Client: The target is the dinitrogenase iron-molybdenum cofactor protein from a Spirochaetales bacterium: MKKIAVASEGSRVSDHFGLCKDFMIYSVDGARINHVEMIANPGHKPCELPEFVETTGATTLITGSMGKAAAENFHRMGIEVILGVKGESEQAVQTYLKGELESSGNICDSWICEFFEN

The starting nanobody, numbered sequentially along its chain, is: QVQLVESGGGLVQAGGSLRLSCAVSGRTSSNDNMGWFRQAPGKEREFVATIIGLLDSPLYADSVKGRFTISRDTAKNMVFLQMNSLKIEDTALYYCAVASGILGRKVREPSAYKYWGQGTQVTVSS

Here is the predicted structure of the unmutated complex.
Amino acid sequence: MKKIAVASEGSRVSDHFGLCKDFMIYSVDGARINHVEMIANPGHKPCELPEFVETTGATTLITGSMGKAAAENFHRMGIEVILGVKGESEQAVQTYLKGELESSGNICDSWICEFFEN
Amino acid sequence: QVQLVESGGGLVQAGGSLRLSCAVSGRTSSNDNMGWFRQAPGKEREFVATIIGLLDSPLYADSVKGRFTISRDTAKNMVFLQMNSLKIEDTALYYCAVASGILGRKVREPSAYKYWGQGTQVTVSS
């Protein structure tokens, strides 16, 4: 069973990985969502957020923007990241499971991204 | 809409060299992953090399390491594969492919790449 994490603001995909309020962890079987768990962003060690996501067992992360340090960490961990996603978290996961979700954003270069995501 | 056009294939003797080119058009990013795959008759499409866009660094299949070099010209939106010391086993249809995002463990998997060219034939003779 595969797990897909979404950096989220309530039911919606977060605009920025490091500033998300929660991670929604979808457990999926093929194209079917079996379970969703919402886990609060631990917040106090932003440079460790990719490691936190890894501990959930997720192999894919869906988000809006992301800082370069986090992106490099996910690459080293072998975790796929889909960038530039907007809208409802569950819809994004369903689109991903159809093979139709495209990564469209760039790595964020702003000081905010570097400050919160190292 | 991204389009890829390969060129540079042909017939070459074993031990020879070829340089493949891939012109990429449409909306792309310098962080895109750009790679080469190949398919010999009766075999599955296999990974050859990719440039991991995030790191601007190459990754090679073991079978071609030290003989092939992948490079890109981001200004011209071109990807190249320099193939040296060619072997009969290198005979295949070579495809250029592009994927956005961070591929993780899927970087060697054809299924991770969204956009593909039509392929250019490389034939190595003895």
């Amino acid at each position: 069973m595969k797990k897909i994490a979404v950096a989220s603001e309530g039911s919606r995909v977060s605009d920025h990985f490091g500033l998300c309020k929660d991670f929604m962890i979808y457990s999926v079987d093929g194209a079917r969502i079996n379970h969703v768990e919402m886990i609060a962003n631990p917040g106090h060690k932003p440079c460790e957020l990719p490691e936190f996501v890894e501990t959930t067992g997720a192999t894919t992360l869906i988000t809006g923007s992301m800082g370069k340090a986090a992106a490099e960490n996910f690459h080293r961990m072998g975790i796929e990241v889909i960038l530039g996603v907007k809208g409802e978290s569950e819809q994004a996961v369903q689109t991903y499971l159809k093979g139709e979700l495209e990564s469209s954003g760039n790595i964020c270069d702003s000081w905010i991204c570097e400050f919160f995501e190292n | 809409q991204v389009q890829l056009v390969e060129s540079g294939g042909g017939l070459v003797q074993a031990g020879g060299s070829l340089r493949l080119s891939c012109a990429v058009s449409g909306r792309t990013s310098s962080n895109d992953n750009m790679g080469w795959f190949r398919q010999a008759p009766g075999k599955e499409r296999e990974f050859v090399a990719t440039i991991i866009g995030l790191l601007d660094s190459p990754l090679y299949a073991d079978s071609v390491k030290g003989r092939f070099t992948i490079s890109r010209d981001t200004a011209k939106n071109m990807v190249f594969l320099q193939m040296n010391s060619l072997k009969i086993e290198d005979t295949a249809l070579y495809y250029c492919a592009v994927a956005s995002g961070i591929l993780g463990r899927k970087v060697r998997e054809p299924s991770a790449y969204k956009y593909w060219g039509q392929g250019t034939q490389v034939t190595v003779s003895s």

Consultant: All structures and binding outcomes here are computed predictions, not measurements.

Client: The first round swaps binder Ile102 to Val. This CDR3 residue rests against target Ala71, His75 and Val81, and shares a backbone hydrogen bond with Val81. Any binding penalty?

Consultant: Yes, a large predicted penalty, so Ile stays. The variant has no reliable placement on the target, which leaves its contacts unknown. Valine is one carbon shorter and may underfill this spot.

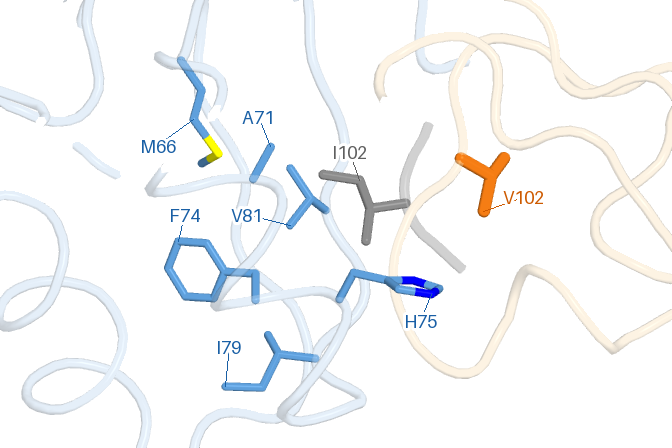
Ile102 to Val near target Ala71, His75 and Val81, with the old side chain gray, the new one orange and target residues blue. Each close-up shows one of several predicted models, with close polar atoms joined by dashes; a bond that most other predictions lack is treated as absent in the text.

Client: Binder Arg105, in CDR3, touches target Gly78 and hydrogen-bonds to the backbones of Met77 and Gly78. True or false: Arg105 to Asp weakens binding.

Consultant: False, predicted binding strengthens, and Asp joins the parent sequence. The side-chain bonds disappear, while the Gly78 contact and backbone-to-backbone bond remain. Negative charge may suit this site better, though no new contact demonstrates that.

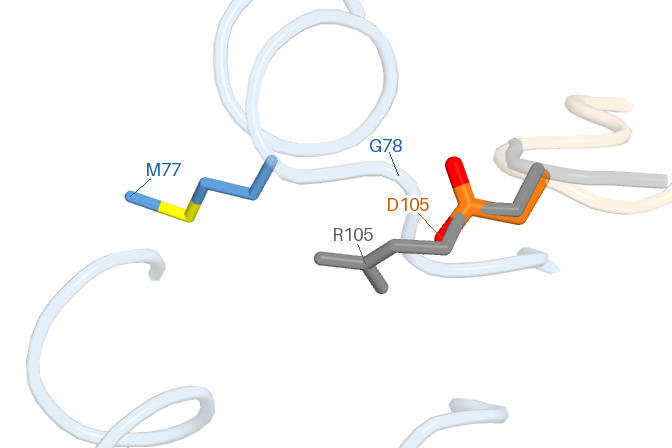
Arg105 to Asp beside target Met77 and Gly78.

Client: Binder Tyr115, in CDR3, hydrogen-bonds to target Glu102. Would Tyr115 to Gln be preferred over the parent sequence?

Consultant: No, neither is predicted to bind better, so Tyr stays. Gln makes no lasting target contact, while binder Ile102 picks up target Ile107. Either the lost bond matters little or that gain offsets it.

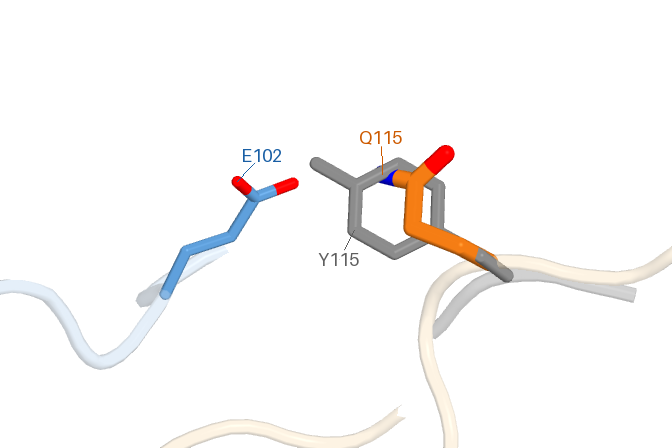
Tyr115 to Gln near target Glu102.

Client: Assess whether Tyr115 to His, at that same contact with target Glu102, damages binding.

Consultant: It doesn't; modelled binding improves, and His is carried forward. It keeps the hydrogen bond to Glu102. Since Tyr also makes that bond, the bond alone cannot explain the gain. The smaller ring, which can take a positive charge, may fit the acidic partner better.

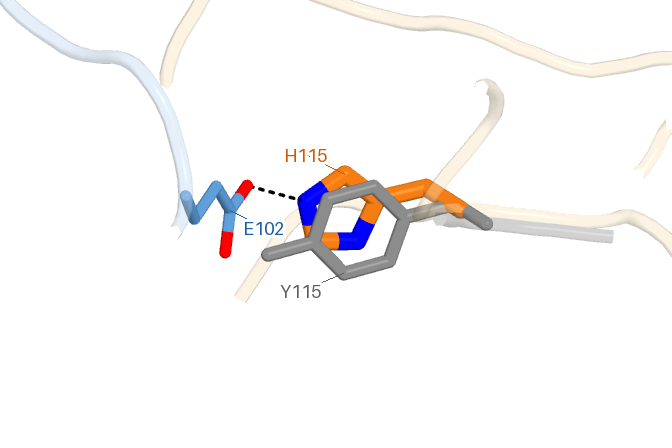
Tyr115 to His beside target Glu102.

Client: In this updated parent sequence, binder Ile102 still meets target Ala71, His75 and Val81. Does Ile102 to Val carry a penalty here?

Consultant: Yes, the predicted penalty is large, and Ile stays. The binder shifts, and Val only grazes target Glu80, Val81 and Ile82, without the backbone bond. Binder Leu54 leaves target Ala71 and Glu72 for Leu83, and new hydrogen bonds to target Ser103 and Asn106 don't compensate. Isoleucine's extra reach probably helps seat the whole loop.

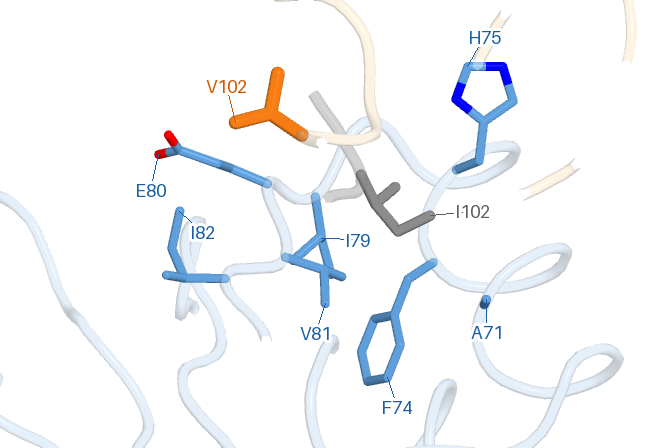
Ile102 to Val among target Ala71, His75, Glu80, Val81 and Ile82.

Client: Binder Leu103, in CDR3, only brushes target Glu80. True or false: Leu103 to Arg makes a weaker binder.

Consultant: True, it is predicted to be far weaker, so Leu remains. The binder adopts a different pose, with Arg against target Gly78. The old contact is too light to explain this; perhaps Leu supports the loop's shape.

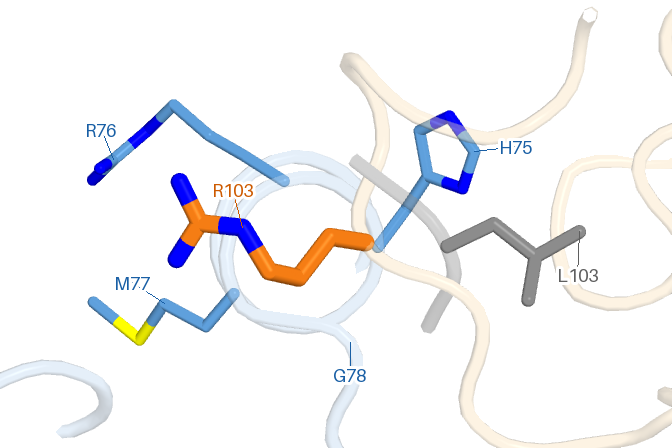
Leu103 to Arg near target His75, Arg76, Met77 and Gly78, with the old binder laid onto the new pose.

Client: Binder Lys114, in CDR3, lies against target Glu102. Would the Lys114 to Ser variant be the preferred binder?

Consultant: No, the parent sequence is predicted to bind much better and is retained. Ser still touches Glu102, but binder His115 loses its hydrogen bond there, while binder Leu54 gains target Lys68. Lysine's length and positive charge probably help hold this stretch beside the acidic residue.

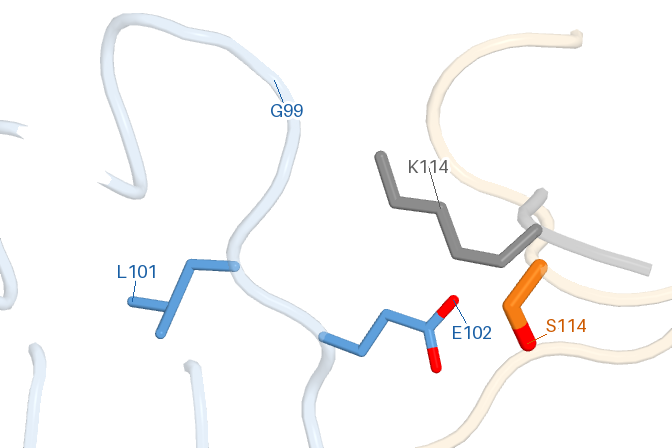
Lys114 to Ser near target Gly99, Leu101 and Glu102.

Client: Binder Ile52, in CDR2, sits against target His75. Assess whether Ile52 to Gln harms binding.

Consultant: It does; computed binding suffers badly, so Ile is kept. Gln hydrogen-bonds to His75, but that seems a poor substitute for nonpolar contact with the ring. A polar group must shed water to enter an interface, and one bond may not repay that cost.

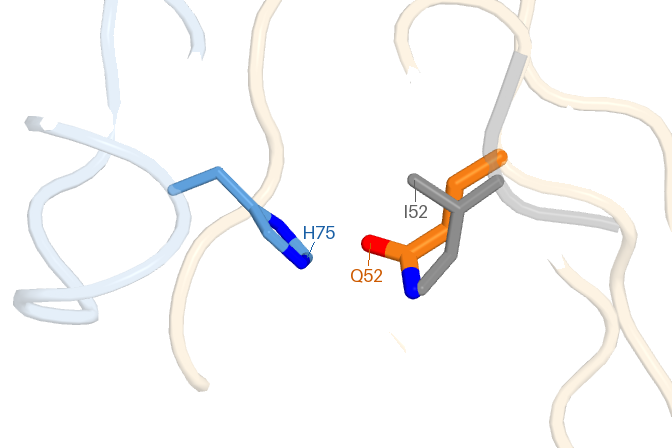
Ile52 to Gln beside target His75.

Client: Binder Lys106, in CDR3, forms a salt bridge with target Glu80 and a hydrogen bond with Tyr96, close to the like-charged Lys2. Any penalty from Lys106 to Ala?

Consultant: Yes, a predicted penalty, so Lys stays. Ala touches Glu80 but makes neither bond. The binder also shifts, with its Leu54 trading target Ala71 and Glu72 for Leu83 and Asn106. The two bonds apparently outweigh any repulsion from Lys2.

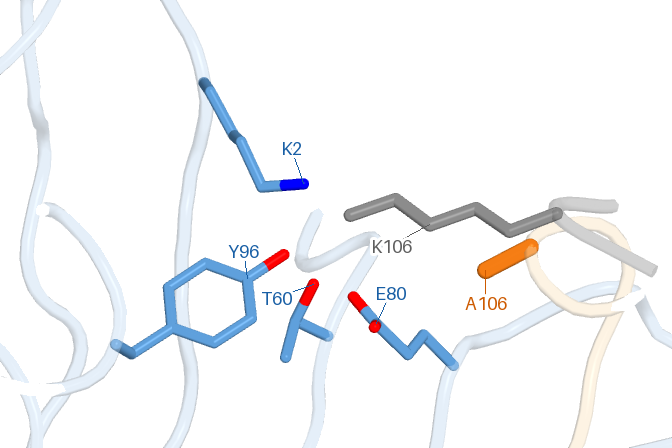
Lys106 to Ala near target Lys2, Glu80 and Tyr96.

Client: Back to binder Ile52 and its contact with target His75. True or false: Ile52 to Ser weakens binding.

Consultant: True, modelled binding is weaker, and the swap is dropped. Ser has no consistent target contact. Binder Leu54 loses target Glu72, although binder Ile102 gains Leu83. Together with the Gln result, this suggests position 52 needs nonpolar bulk.

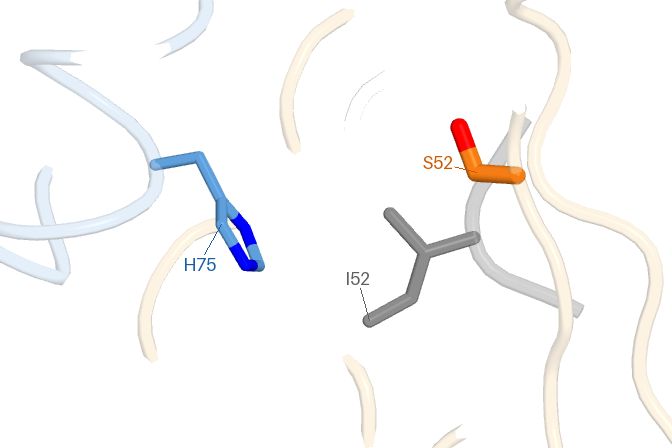
Ile52 to Ser near target His75.

Client: Binder Leu54, in CDR2, spans target Ala71, Glu72 and Ile107. Would Leu54 to Thr be preferred?

Consultant: No, the parent sequence has better predicted binding and stands. Thr keeps Ile107 and hydrogen-bonds to target His75, but loses Ala71 and Glu72. Binder His115 also loses its bond to target Glu102. Thr is probably too short to bridge the helix and the Ile107 loop.

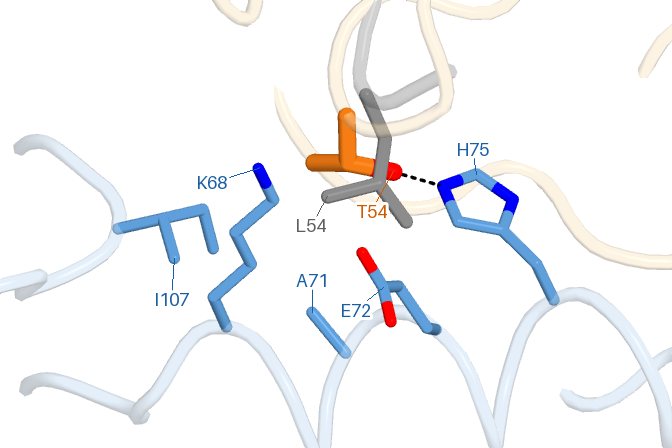
Leu54 to Thr among target Ala71, Glu72, His75 and Ile107.

Client: Its neighbor, binder Leu55, contacts target Glu72 and His75. Assess whether Leu55 to Glu damages binding.

Consultant: It doesn't; predicted binding holds steady, and without a gain Leu stays. Glu loses Glu72 but touches and hydrogen-bonds to His75, while binder Lys114 gains a bond to the target's Gly99 backbone. These changes may roughly cancel.

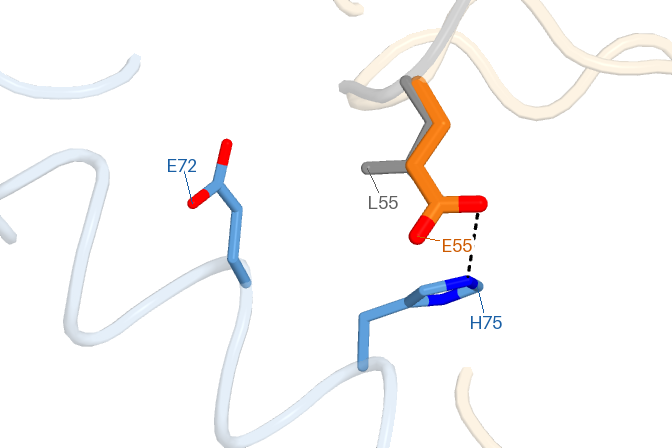
Leu55 to Glu beside target Glu72 and His75.

Client: And the opposite charge beside those two target residues: any penalty from binder Leu55 to Lys?

Consultant: None is predicted, and no bonus either, so Leu remains. Lys touches only His75. Both charges are tolerated, which suggests a partly exposed position where a long side chain of either kind can lean on the ring.

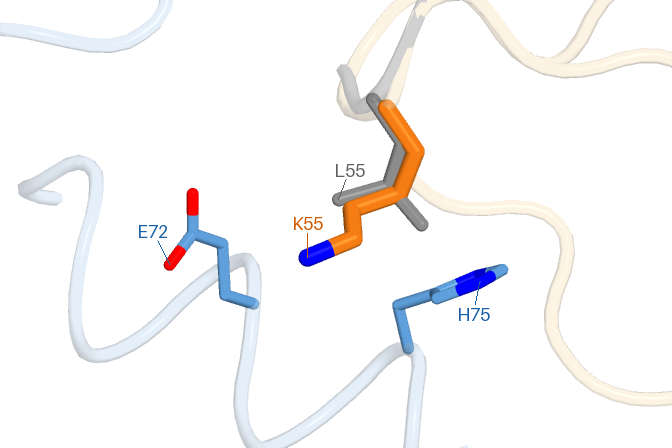
Leu55 to Lys beside target Glu72 and His75.

Client: Binder Asp105 touches target Gly78 and shares a backbone hydrogen bond with it. True or false: Asp105 to Thr weakens binding.

Consultant: True, computed binding weakens, so Asp is kept. Thr makes the same contacts, so they don't explain the difference. Asp outperforming both Arg and Thr could reflect its charge or its effect on loop shape.

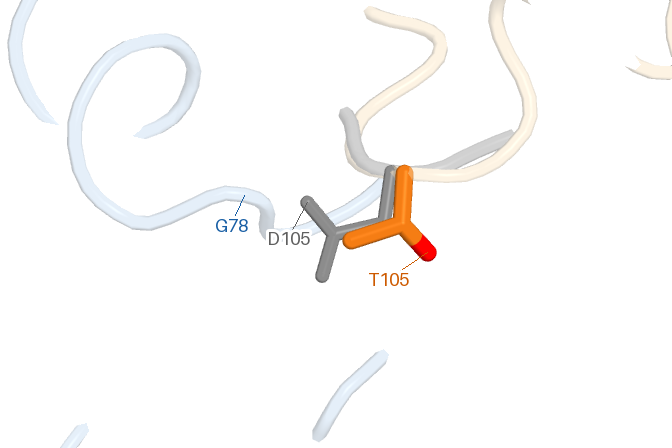
Asp105 to Thr beside target Gly78.

Client: Binder Asn31, in CDR1, rests on target Ile107. Would Asn31 to Leu be preferred over the parent sequence?

Consultant: Yes, it is predicted to bind better and is carried forward. Leu contacts both Asn106 and Ile107 on the target, and binder Leu54 gains target His75. A nonpolar side chain probably covers Ile107 better than an amide does.

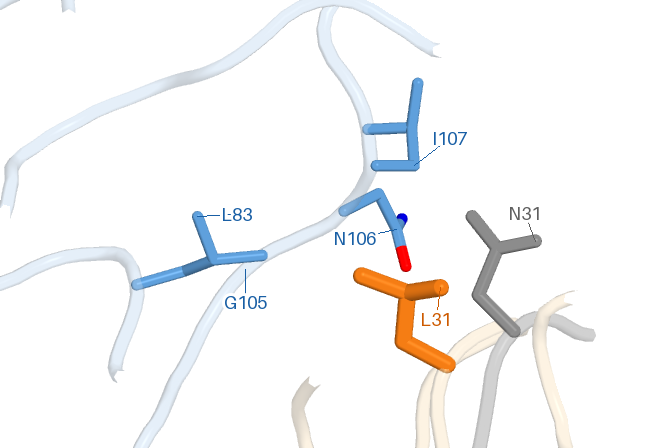
Asn31 to Leu near target Leu83, Asn106 and Ile107.

Client: Which design is best overall?

Consultant: The one combining Asn31 to Leu, Arg105 to Asp and Tyr115 to His. It is predicted to bind far better than the starting nanobody, with a confidently modelled interface.

Its sequence is: QVQLVESGGGLVQAGGSLRLSCAVSGRTSSLDNMGWFRQAPGKEREFVATIIGLLDSPLYADSVKGRFTISRDTAKNMVFLQMNSLKIEDTALYYCAVASGILGDKVREPSAYKHWGQGTQVTVSS

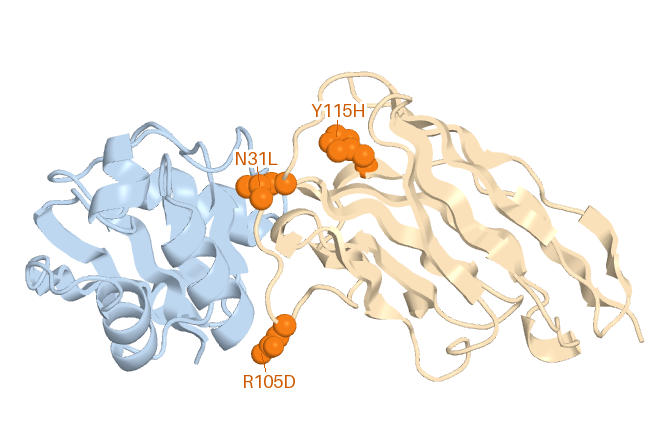
The whole final complex, with the target pale blue, the binder pale orange and the side chains that differ from the start as orange spheres.

Client: What does this target want from a binder?

Consultant: The predictions favor a nonpolar core: binder Ile52, Leu54 and Ile102 around target Ala71 and His75, with Ile102 also bonding to the Val81 backbone and Leu31 covering target Ile107.

Around that core, they favor binder Lys106 for target Glu80 and Tyr96, Lys114 and His115 for target Glu102, and Asp105 beside target Gly78. Binder position 55 accepts Leu, Glu or Lys.

They argue against shortening Ile102 or either lysine, putting Arg in place of Leu103, or making positions 52 and 54 polar, even when that offers a hydrogen bond to target His75.